# A nanobody against a Deinococcus sigma-70 region 2 domain-containing protein

Target, an RNA polymerase sigma-70 region 2 domain-containing protein from Deinococcus: MSIVSHVELGADAPLDVHAALLHDMVASKGSDMTACIQTFHRLLFALAARYPFPDPEEAVYLALSDIRHCCPGWTSSRLPAKVWVLAVAKRRFDQVARVNPSDERC

Starting nanobody (numbered sequentially, not by an antibody scheme): QVQLVESGGGLVQAGGSLRLSCVVSGSDFSTSAMGWYRQAPGKQRELVAAILINGKTYYVDSVKGRFTISKDNAKKTVYLQMNSLKPEDTADYFCNLALPYDLDDEVWGQGTQVTVSS

Structure prediction before any mutation:
């Protein structure tokens, strides 16, 4: 099975409603984070629950900060919005859990 | 727990108009971005139009200027006004929400069939 998911720069419409949220967040430089947070917060807490965090709220806050910072890179990743958001959060949660605290990339 | 009921489809001649409705229950409708999708036989489901919480809308190029997405928060209903219909618009039409993700949570309604005859 071949799955091709393209999120290209340019005039193309988003592939799904979640991609539209990420496009809008990128265009607004993060000023419209409320809708994005409401959409992804439960996903982020569900992922954080797989880690032994004493403060999962702090971990989720850091992941959201990373998502805001890294969102220009989403369009070049070719990832669906959900997959990209999870990848960014997993990288941060791995860092907070001290899997690789010195290696931080978007 | 979320339920989506699409309606308003039917058979229409090319150049005609239809208005699709999607009633949503079991969710915080006013805080969700919404979309209309379509699926022609043997093809993948594709986004047709989206409306964000802030009211911003998106359309695929093939329907721009002909289709209008809108919503009524009080009725928990999203609409797709389809004008100047073409045979290539023939498909099953589905609405969906950008629900707060649960890792496995994806819900679709039964859809509503639109058939455009030439």
């Amino acid at each position: 099975m071949s799955i091709v998911s393209h999120v290209e720069l340019g005039a193309d419409a988003p592939l799904d409603v979640h991609a539209a949220l990420l496009h809008d967040m990128v265009a607004s430089k993060g000023s419209d984070m409320t809708a994005c947070i409401q959409t992804f917060h439960r996903l982020l807490f569900a992922l954080a629950a797989r880690y032994p965090f004493p403060d999962p709220e702090e971990a989720v806050y850091l992941a959201l900060s990373d998502i805001r910072h890294c969102c220009p890179g989403w369009t070049s990743s070719r990832l669906p919005a959900k997959v990209w958001v999870l990848a960014v959060a997993k990288r941060r949660f791995d860092q907070v859990a001290r899997v690789n605290p010195s290696d931080e990339r978007c | 727990q979320v339920q989506l009921v699409e309606s308003g489809g039917g058979l229409v001649q090319a150049g005609g108009s239809l208005r699709l409705s999607c009633v949503v229950s079991g969710s915080d409708f006013s805080t969700s971005a919404m979309g209309w999708y379509r699926q022609a036989p043997g093809k993948q489901r594709e986004l047709v139009a989206a409306i964000l919480i802030n009211g911003k809308t998106y359309y695929v190029d093939s329907v721009k200027g002909r289709f209008t997405i809108s919503k009524d928060n009080a009725k928990k209903t999203v609409y797709l006004q389809m004008n100047s219909l073409k045979p290539e618009d023939t498909a099953d039409y589905f609405c969906n929400l950008a629900l707060p993700y649960d890792l496995d949570d994806e819900v679709w309604g039964q859809g509503t069939q639109v058939t455009v005859s030439s």

All structures and changes in binding described here are predicted, not measured.

## The CDR2 side

Q: Does N54→W in the binder damage the interface?

A: Yes, predicted binding suffers. In CDR2, N54 hydrogen-bonds to target D24 and D32. The candidate cannot be placed reliably, but a bulky indole probably suits this acidic spot less than a small amide does.

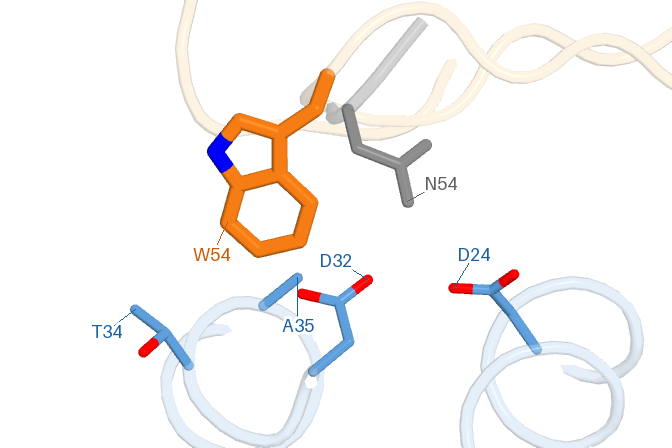
N54→W overlaid on the earlier pose near target D24 and D32, with the old side chain gray, the new one orange and target residues blue. Only one of the repeated predictions is pictured each time, with dashes for its possible hydrogen bonds; the description keeps to bonds found in a majority of the models.

Q: Is the L52→I, Y101→R version a better binder than the current lead, still the starting design?

A: No, it is predicted to be poorer. Binder L52 rests against target A20, L21 and D24. In CDR3, Y101 hydrogen-bonds to target H18 and lies among F40, L43 and K82. Arginine may fit that partly greasy, partly basic site badly, but the pose is uncertain and either mutation could be responsible.

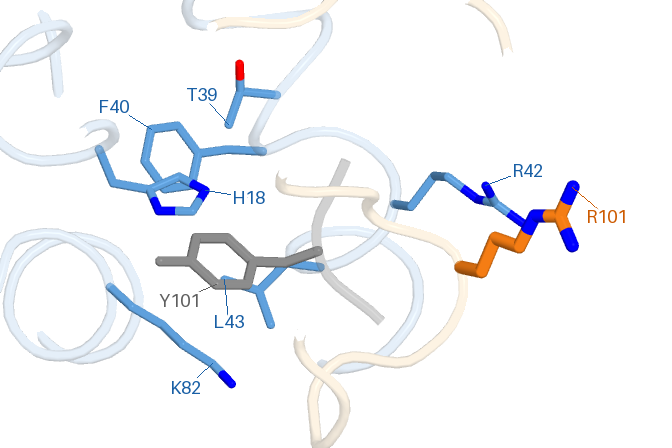
Y101→R overlaid near target H18, F40, L43 and K82.

Q: True or false: L52→E changes binding very little.

A: False; predicted binding deteriorates. No dependable pose emerges. Glutamate plausibly gives up hydrophobic contact with target A20 and L21 while bringing negative charge close to D24.

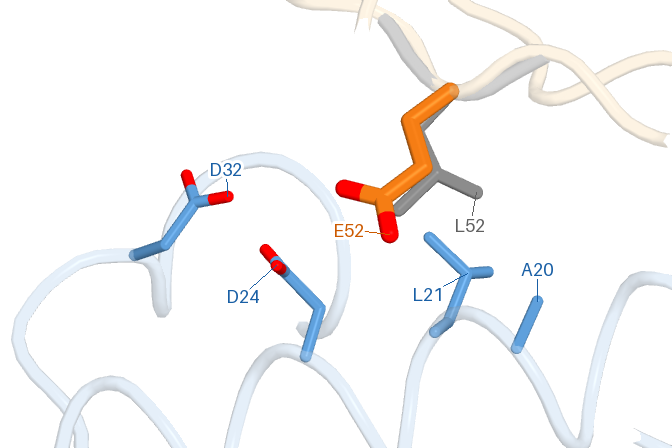
L52→E overlaid near target A20, L21 and D24.

Q: With A33→P, L52→Y and P100→A, has binding improved over the current lead?

A: Yes, predicted binding improves greatly, and all three mutations carry forward. Y52 keeps contact with target L21, reaches V17 and A35, and hydrogen-bonds to D24 and the backbone of A20 and L21. A ring with a hydroxyl seems suited to this mixed surface.

In CDR1, position 33 trades target L21 for V17 and T39, while position 100 moves from target R42 to T39 and F40. Binder L47 and A50 also gain contact with target V17, though binder K56 loses its salt bridge to target D24. No single mutation can take the credit.

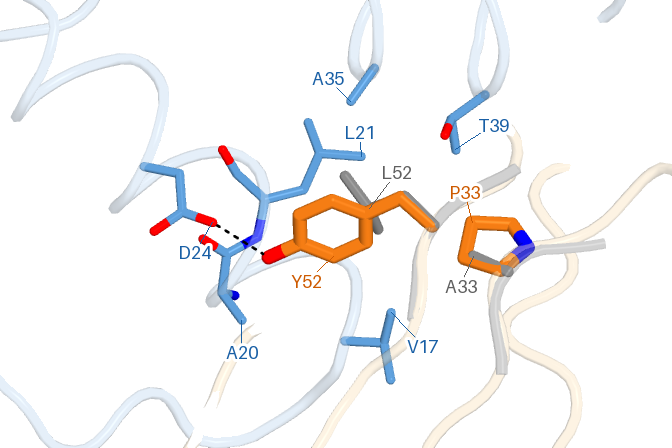
L52→Y and A33→P near target V17, L21, D24 and T39, with the old binder laid onto the new pose.

Q: Does T57→I leave binding better or worse than in the current lead?

A: Much worse, by prediction. Binder T57 only grazes target D24, and the candidate has no trustworthy pose. So faint a contact does not explain the drop.

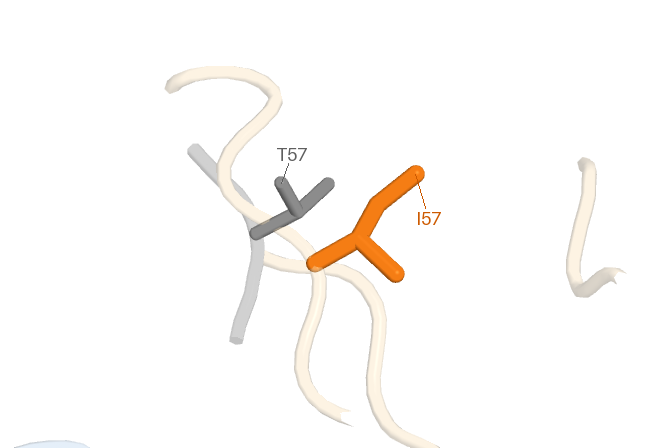
T57→I, with no target residue close enough to be drawn.

Q: Up, down or flat: binding after Y58→W and E106→D?

A: Up, in the prediction, and both mutations join the current lead. Binder Y58 touches target P14 and A20, whereas W58 touches L15 and A20, so its larger ring may cover this nonpolar patch better. In CDR3, E106 has no stable contact, and D106 brushes target H18 and K82.

Binder K56 regains its salt bridge to target D24, while Y52 loses its hydrogen bond to that residue. The two mutations' contributions cannot be separated.

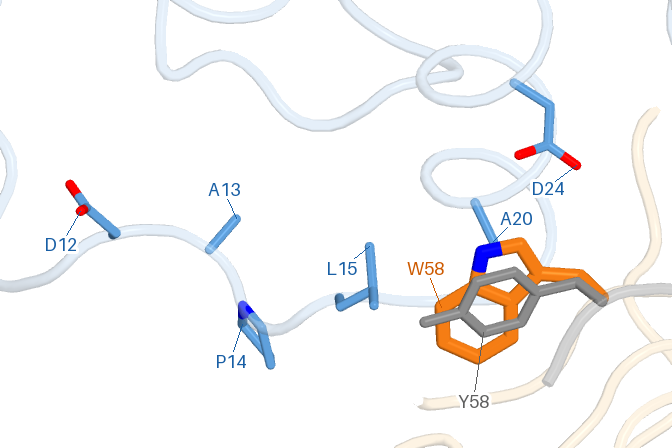
Y58→W near target P14, L15 and A20.

## Around target V17 and Q38

Q: Do A50→T, N54→D and K56→Q damage the interface?

A: Yes, predicted binding suffers badly, and the pose is unresolved. Binder A50 touches target V17, N54 lies against target T34 and A35, and K56 pairs with target D24. Removing a positive charge and adding a negative one seems ill suited to this acidic area, though crowding at position 50 could also account for the loss.

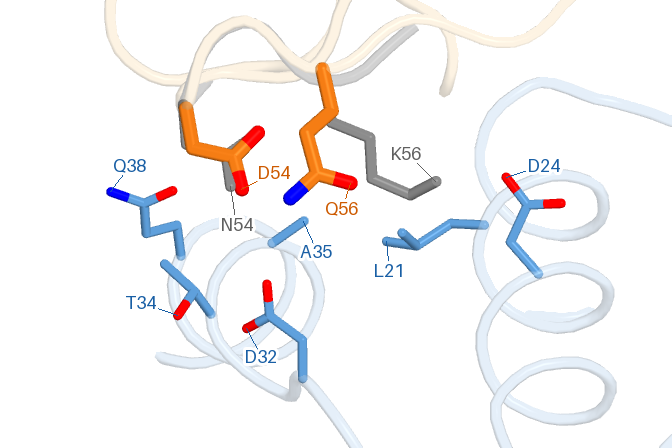
N54→D and K56→Q overlaid near target D24, D32, T34 and A35.

Q: Is the G35→Y, A50→Y, A98→I version a better binder than the current lead?

A: No, it is expected to be far poorer. All three small binder residues border target V17, G35 only lightly, and the backbone of A98 hydrogen-bonds to target H18. The candidate finds no convincing fit, perhaps because three larger side chains leave V17 no room.

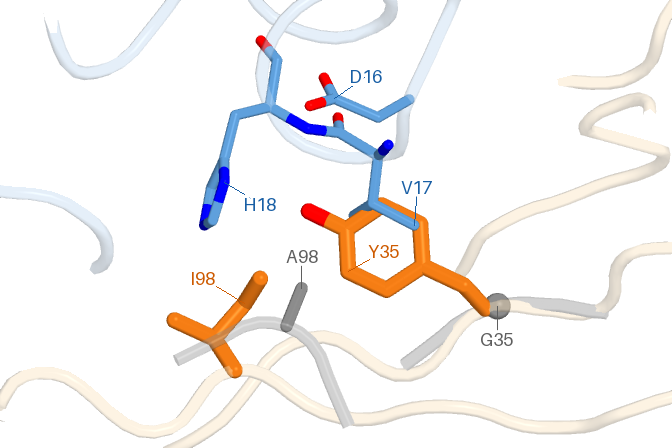
A98→I and G35→Y overlaid near target D16, V17 and H18.

Q: True or false: G35→L, W58→M and L99→A change binding very little.

A: False; predicted binding deteriorates sharply, with no reliable pose. Leucine adds bulk near target V17, and methionine removes the ring against target L15 and A20. Binder L99 bonds to target K82 through its backbone, which alanine could also do. Which mutation matters most is unclear.

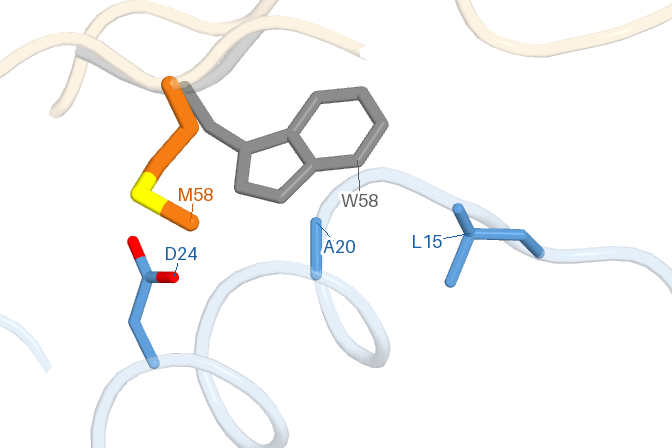
W58→M overlaid near target L15 and A20.

Q: Does I53→F improve binding over the current lead?

A: No, predicted binding declines steeply. F53 touches target Q38 just as I53 does, and binder D28 gains a salt bridge to target R42. However, neighboring binder N54 loses its contacts with target T34 and A35 and its backbone hydrogen bond to Q38. The ring may be nudging CDR2 out of place.

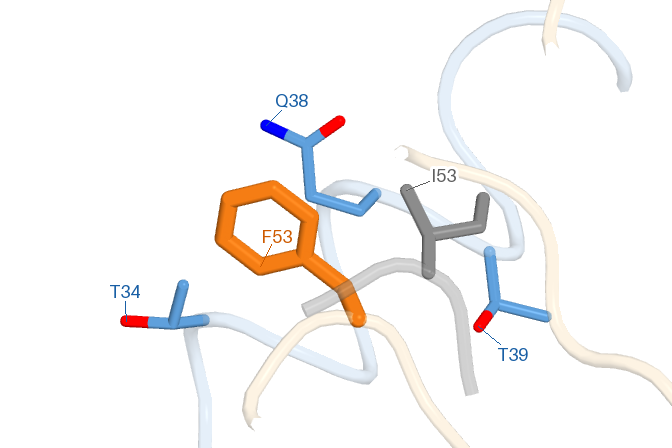
I53→F near target T34, Q38 and T39.

Q: Do I53→L, A98→L and D102→Q leave binding better or worse?

A: Far worse, as modelled. The mutations reshape the side chain against target Q38, enlarge the one against target V17, and remove a charge where the binder's backbone bonds to target K82. Crowding at position 98 is plausible, but without a credible pose the cause stays open.

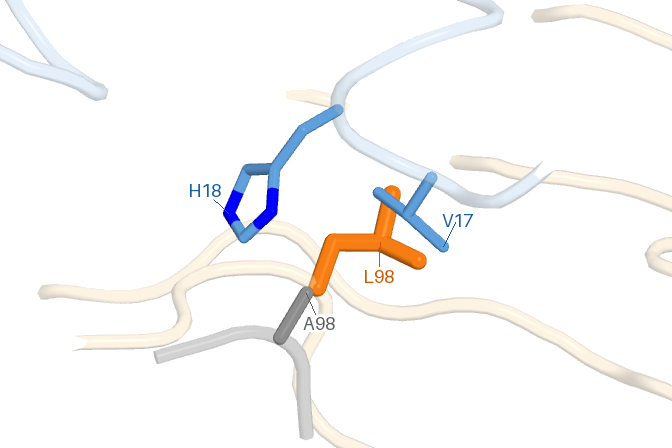
A98→L overlaid near target V17 and H18.

Q: Up, down or flat: binding after A50→T alone?

A: Far down, in the prediction. Binder A50 sits against target V17, and this modest enlargement leaves the pose undetermined. The spot apparently has little tolerance for a branched, polar side chain. This mutation could by itself explain the earlier result with N54→D and K56→Q.

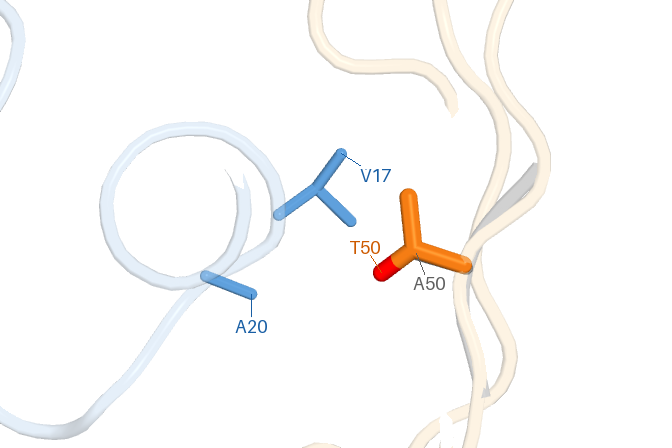
A50→T overlaid near target V17 and A20.

Q: Do T31→Q, A50→M and K56→Y damage the interface?

A: Yes, predicted binding suffers heavily, and the binder cannot be positioned with confidence. In CDR1, T31 only skims target R42. Tyrosine cannot keep K56's salt bridge to target D24, and methionine again adds bulk beside target V17. Crowding there fits every substitution at position 50, though it is not isolated here.

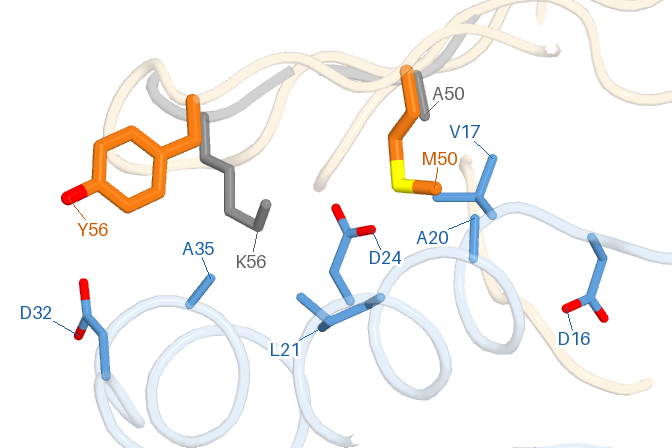
K56→Y and A50→M overlaid near target V17, A20 and D24.

## CDR3 and the other loops

Q: Is the L103→I version a better binder than the current lead?

A: Yes, it is predicted to be better and becomes the current lead. Binder L103 touches only target L86. I103 nestles against K82, V83 and L86 and makes a backbone hydrogen bond to K82, suggesting that its earlier branch point fits this helix better.

Binder T31 and Y101 gain hydrogen bonds to target R42, and A100 gains a backbone bond to target L43. The gain comes despite binder K56 losing its salt bridge to target D24.

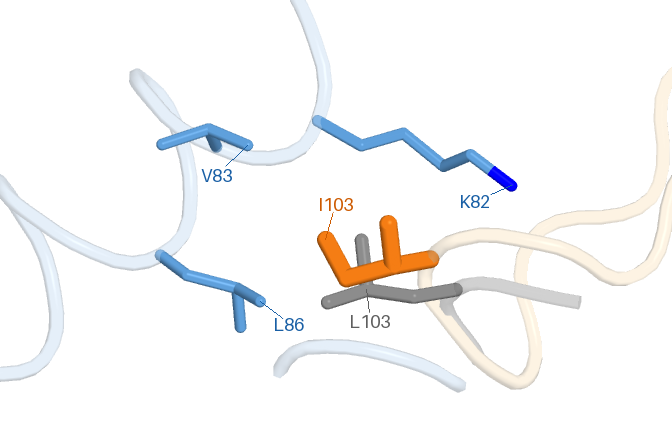
L103→I near target K82, V83 and L86.

Q: True or false: A100→Y and I103→F change binding very little.

A: False; predicted binding falls a long way. Y100 touches and hydrogen-bonds to target R42, replacing A100's backbone bond to L43. F103 retains none of isoleucine's contacts, and binder A98 loses target V17 and H18. One or both rings may displace CDR3.

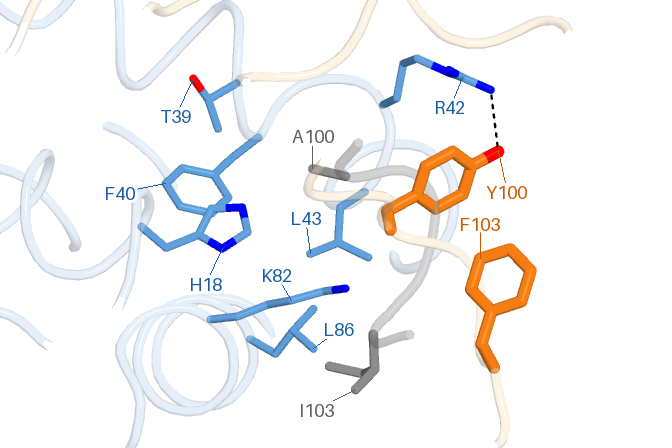
A100→Y and I103→F near target R42, L43, K82 and L86.

Q: With T31→A, N54→R and L99→N, has binding improved?

A: No, predicted binding declines markedly, and no clear pose forms. Alanine lacks the hydroxyl that binder T31 offers target R42. N54 now only brushes target T34, A35 and Q38, where arginine may be too large. L99, whose backbone bonds to target H18 and K82, may help shape CDR3. Any of these could contribute.

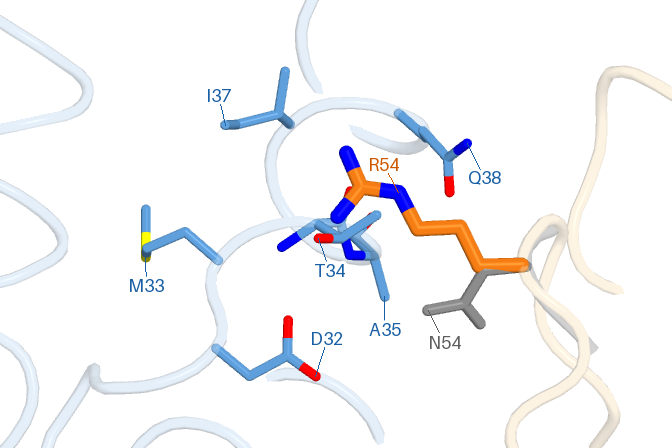
N54→R overlaid near target T34, A35 and Q38.

Q: Do M34→L, I53→S and I103→D leave binding better or worse?

A: Much worse, by prediction, and the pose shifts. Binder position 34 still just grazes target V17, and S53 adds a hydrogen bond to target Q38. D103 loses the hold on target K82, V83 and L86, while binder T31 loses a bond to target R42 and A98 loses V17 and H18. A charge probably suits the V83 and L86 patch poorly, though the mutations are not separated.

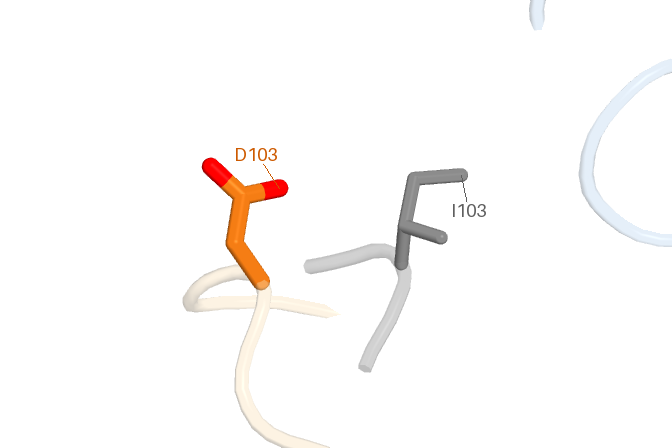
I103→D, with the old binder laid onto the new pose and no target residue close enough to be drawn.

## What this target wants

The best design carries A33→P, L52→Y, Y58→W, P100→A, L103→I and E106→D. It is predicted to bind far better than the start, with moderate confidence in its modelled interface.

Final sequence: QVQLVESGGGLVQAGGSLRLSCVVSGSDFSTSPMGWYRQAPGKQRELVAAIYINGKTWYVDSVKGRFTISKDNAKKTVYLQMNSLKPEDTADYFCNLALAYDIDDDVWGQGTQVTVSS

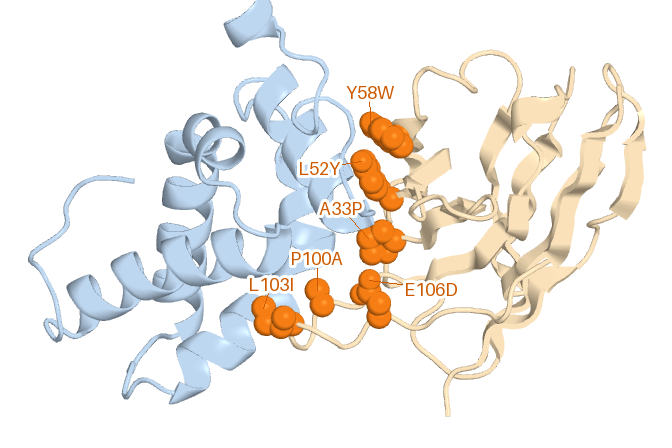
The final complex, with the target pale blue, the binder pale orange and side chains that differ from the start as orange spheres.

Around target V17, the predictions favor compact binder residues, namely P33, G35, A50 and A98, alongside framework Y37 and L47. In CDR2, they favor aromatics at 52 and 58: Y52 combines contact with target L21 and hydrogen bonds to D24 and the nearby backbone, while W58 covers target P14 and A20. Binder I53 supplies an aliphatic contact with target Q38.

In CDR3, they favor a branched hydrophobic I103 against target V83 and L86, and a small A100 within a stretch whose backbone bonds to target H18, L43 and K82. Binder D105 and D106 form salt bridges with target K82, while T31 and Y101 hydrogen-bond to target R42.

On single-mutation evidence, the predictions disfavor threonine at 50, glutamate at 52, large rings at 53 or 54, and isoleucine at 57. Less certainly, because other mutations came along, they disfavor bulk at 35, 98 or 100, and an aromatic or acidic residue at 103.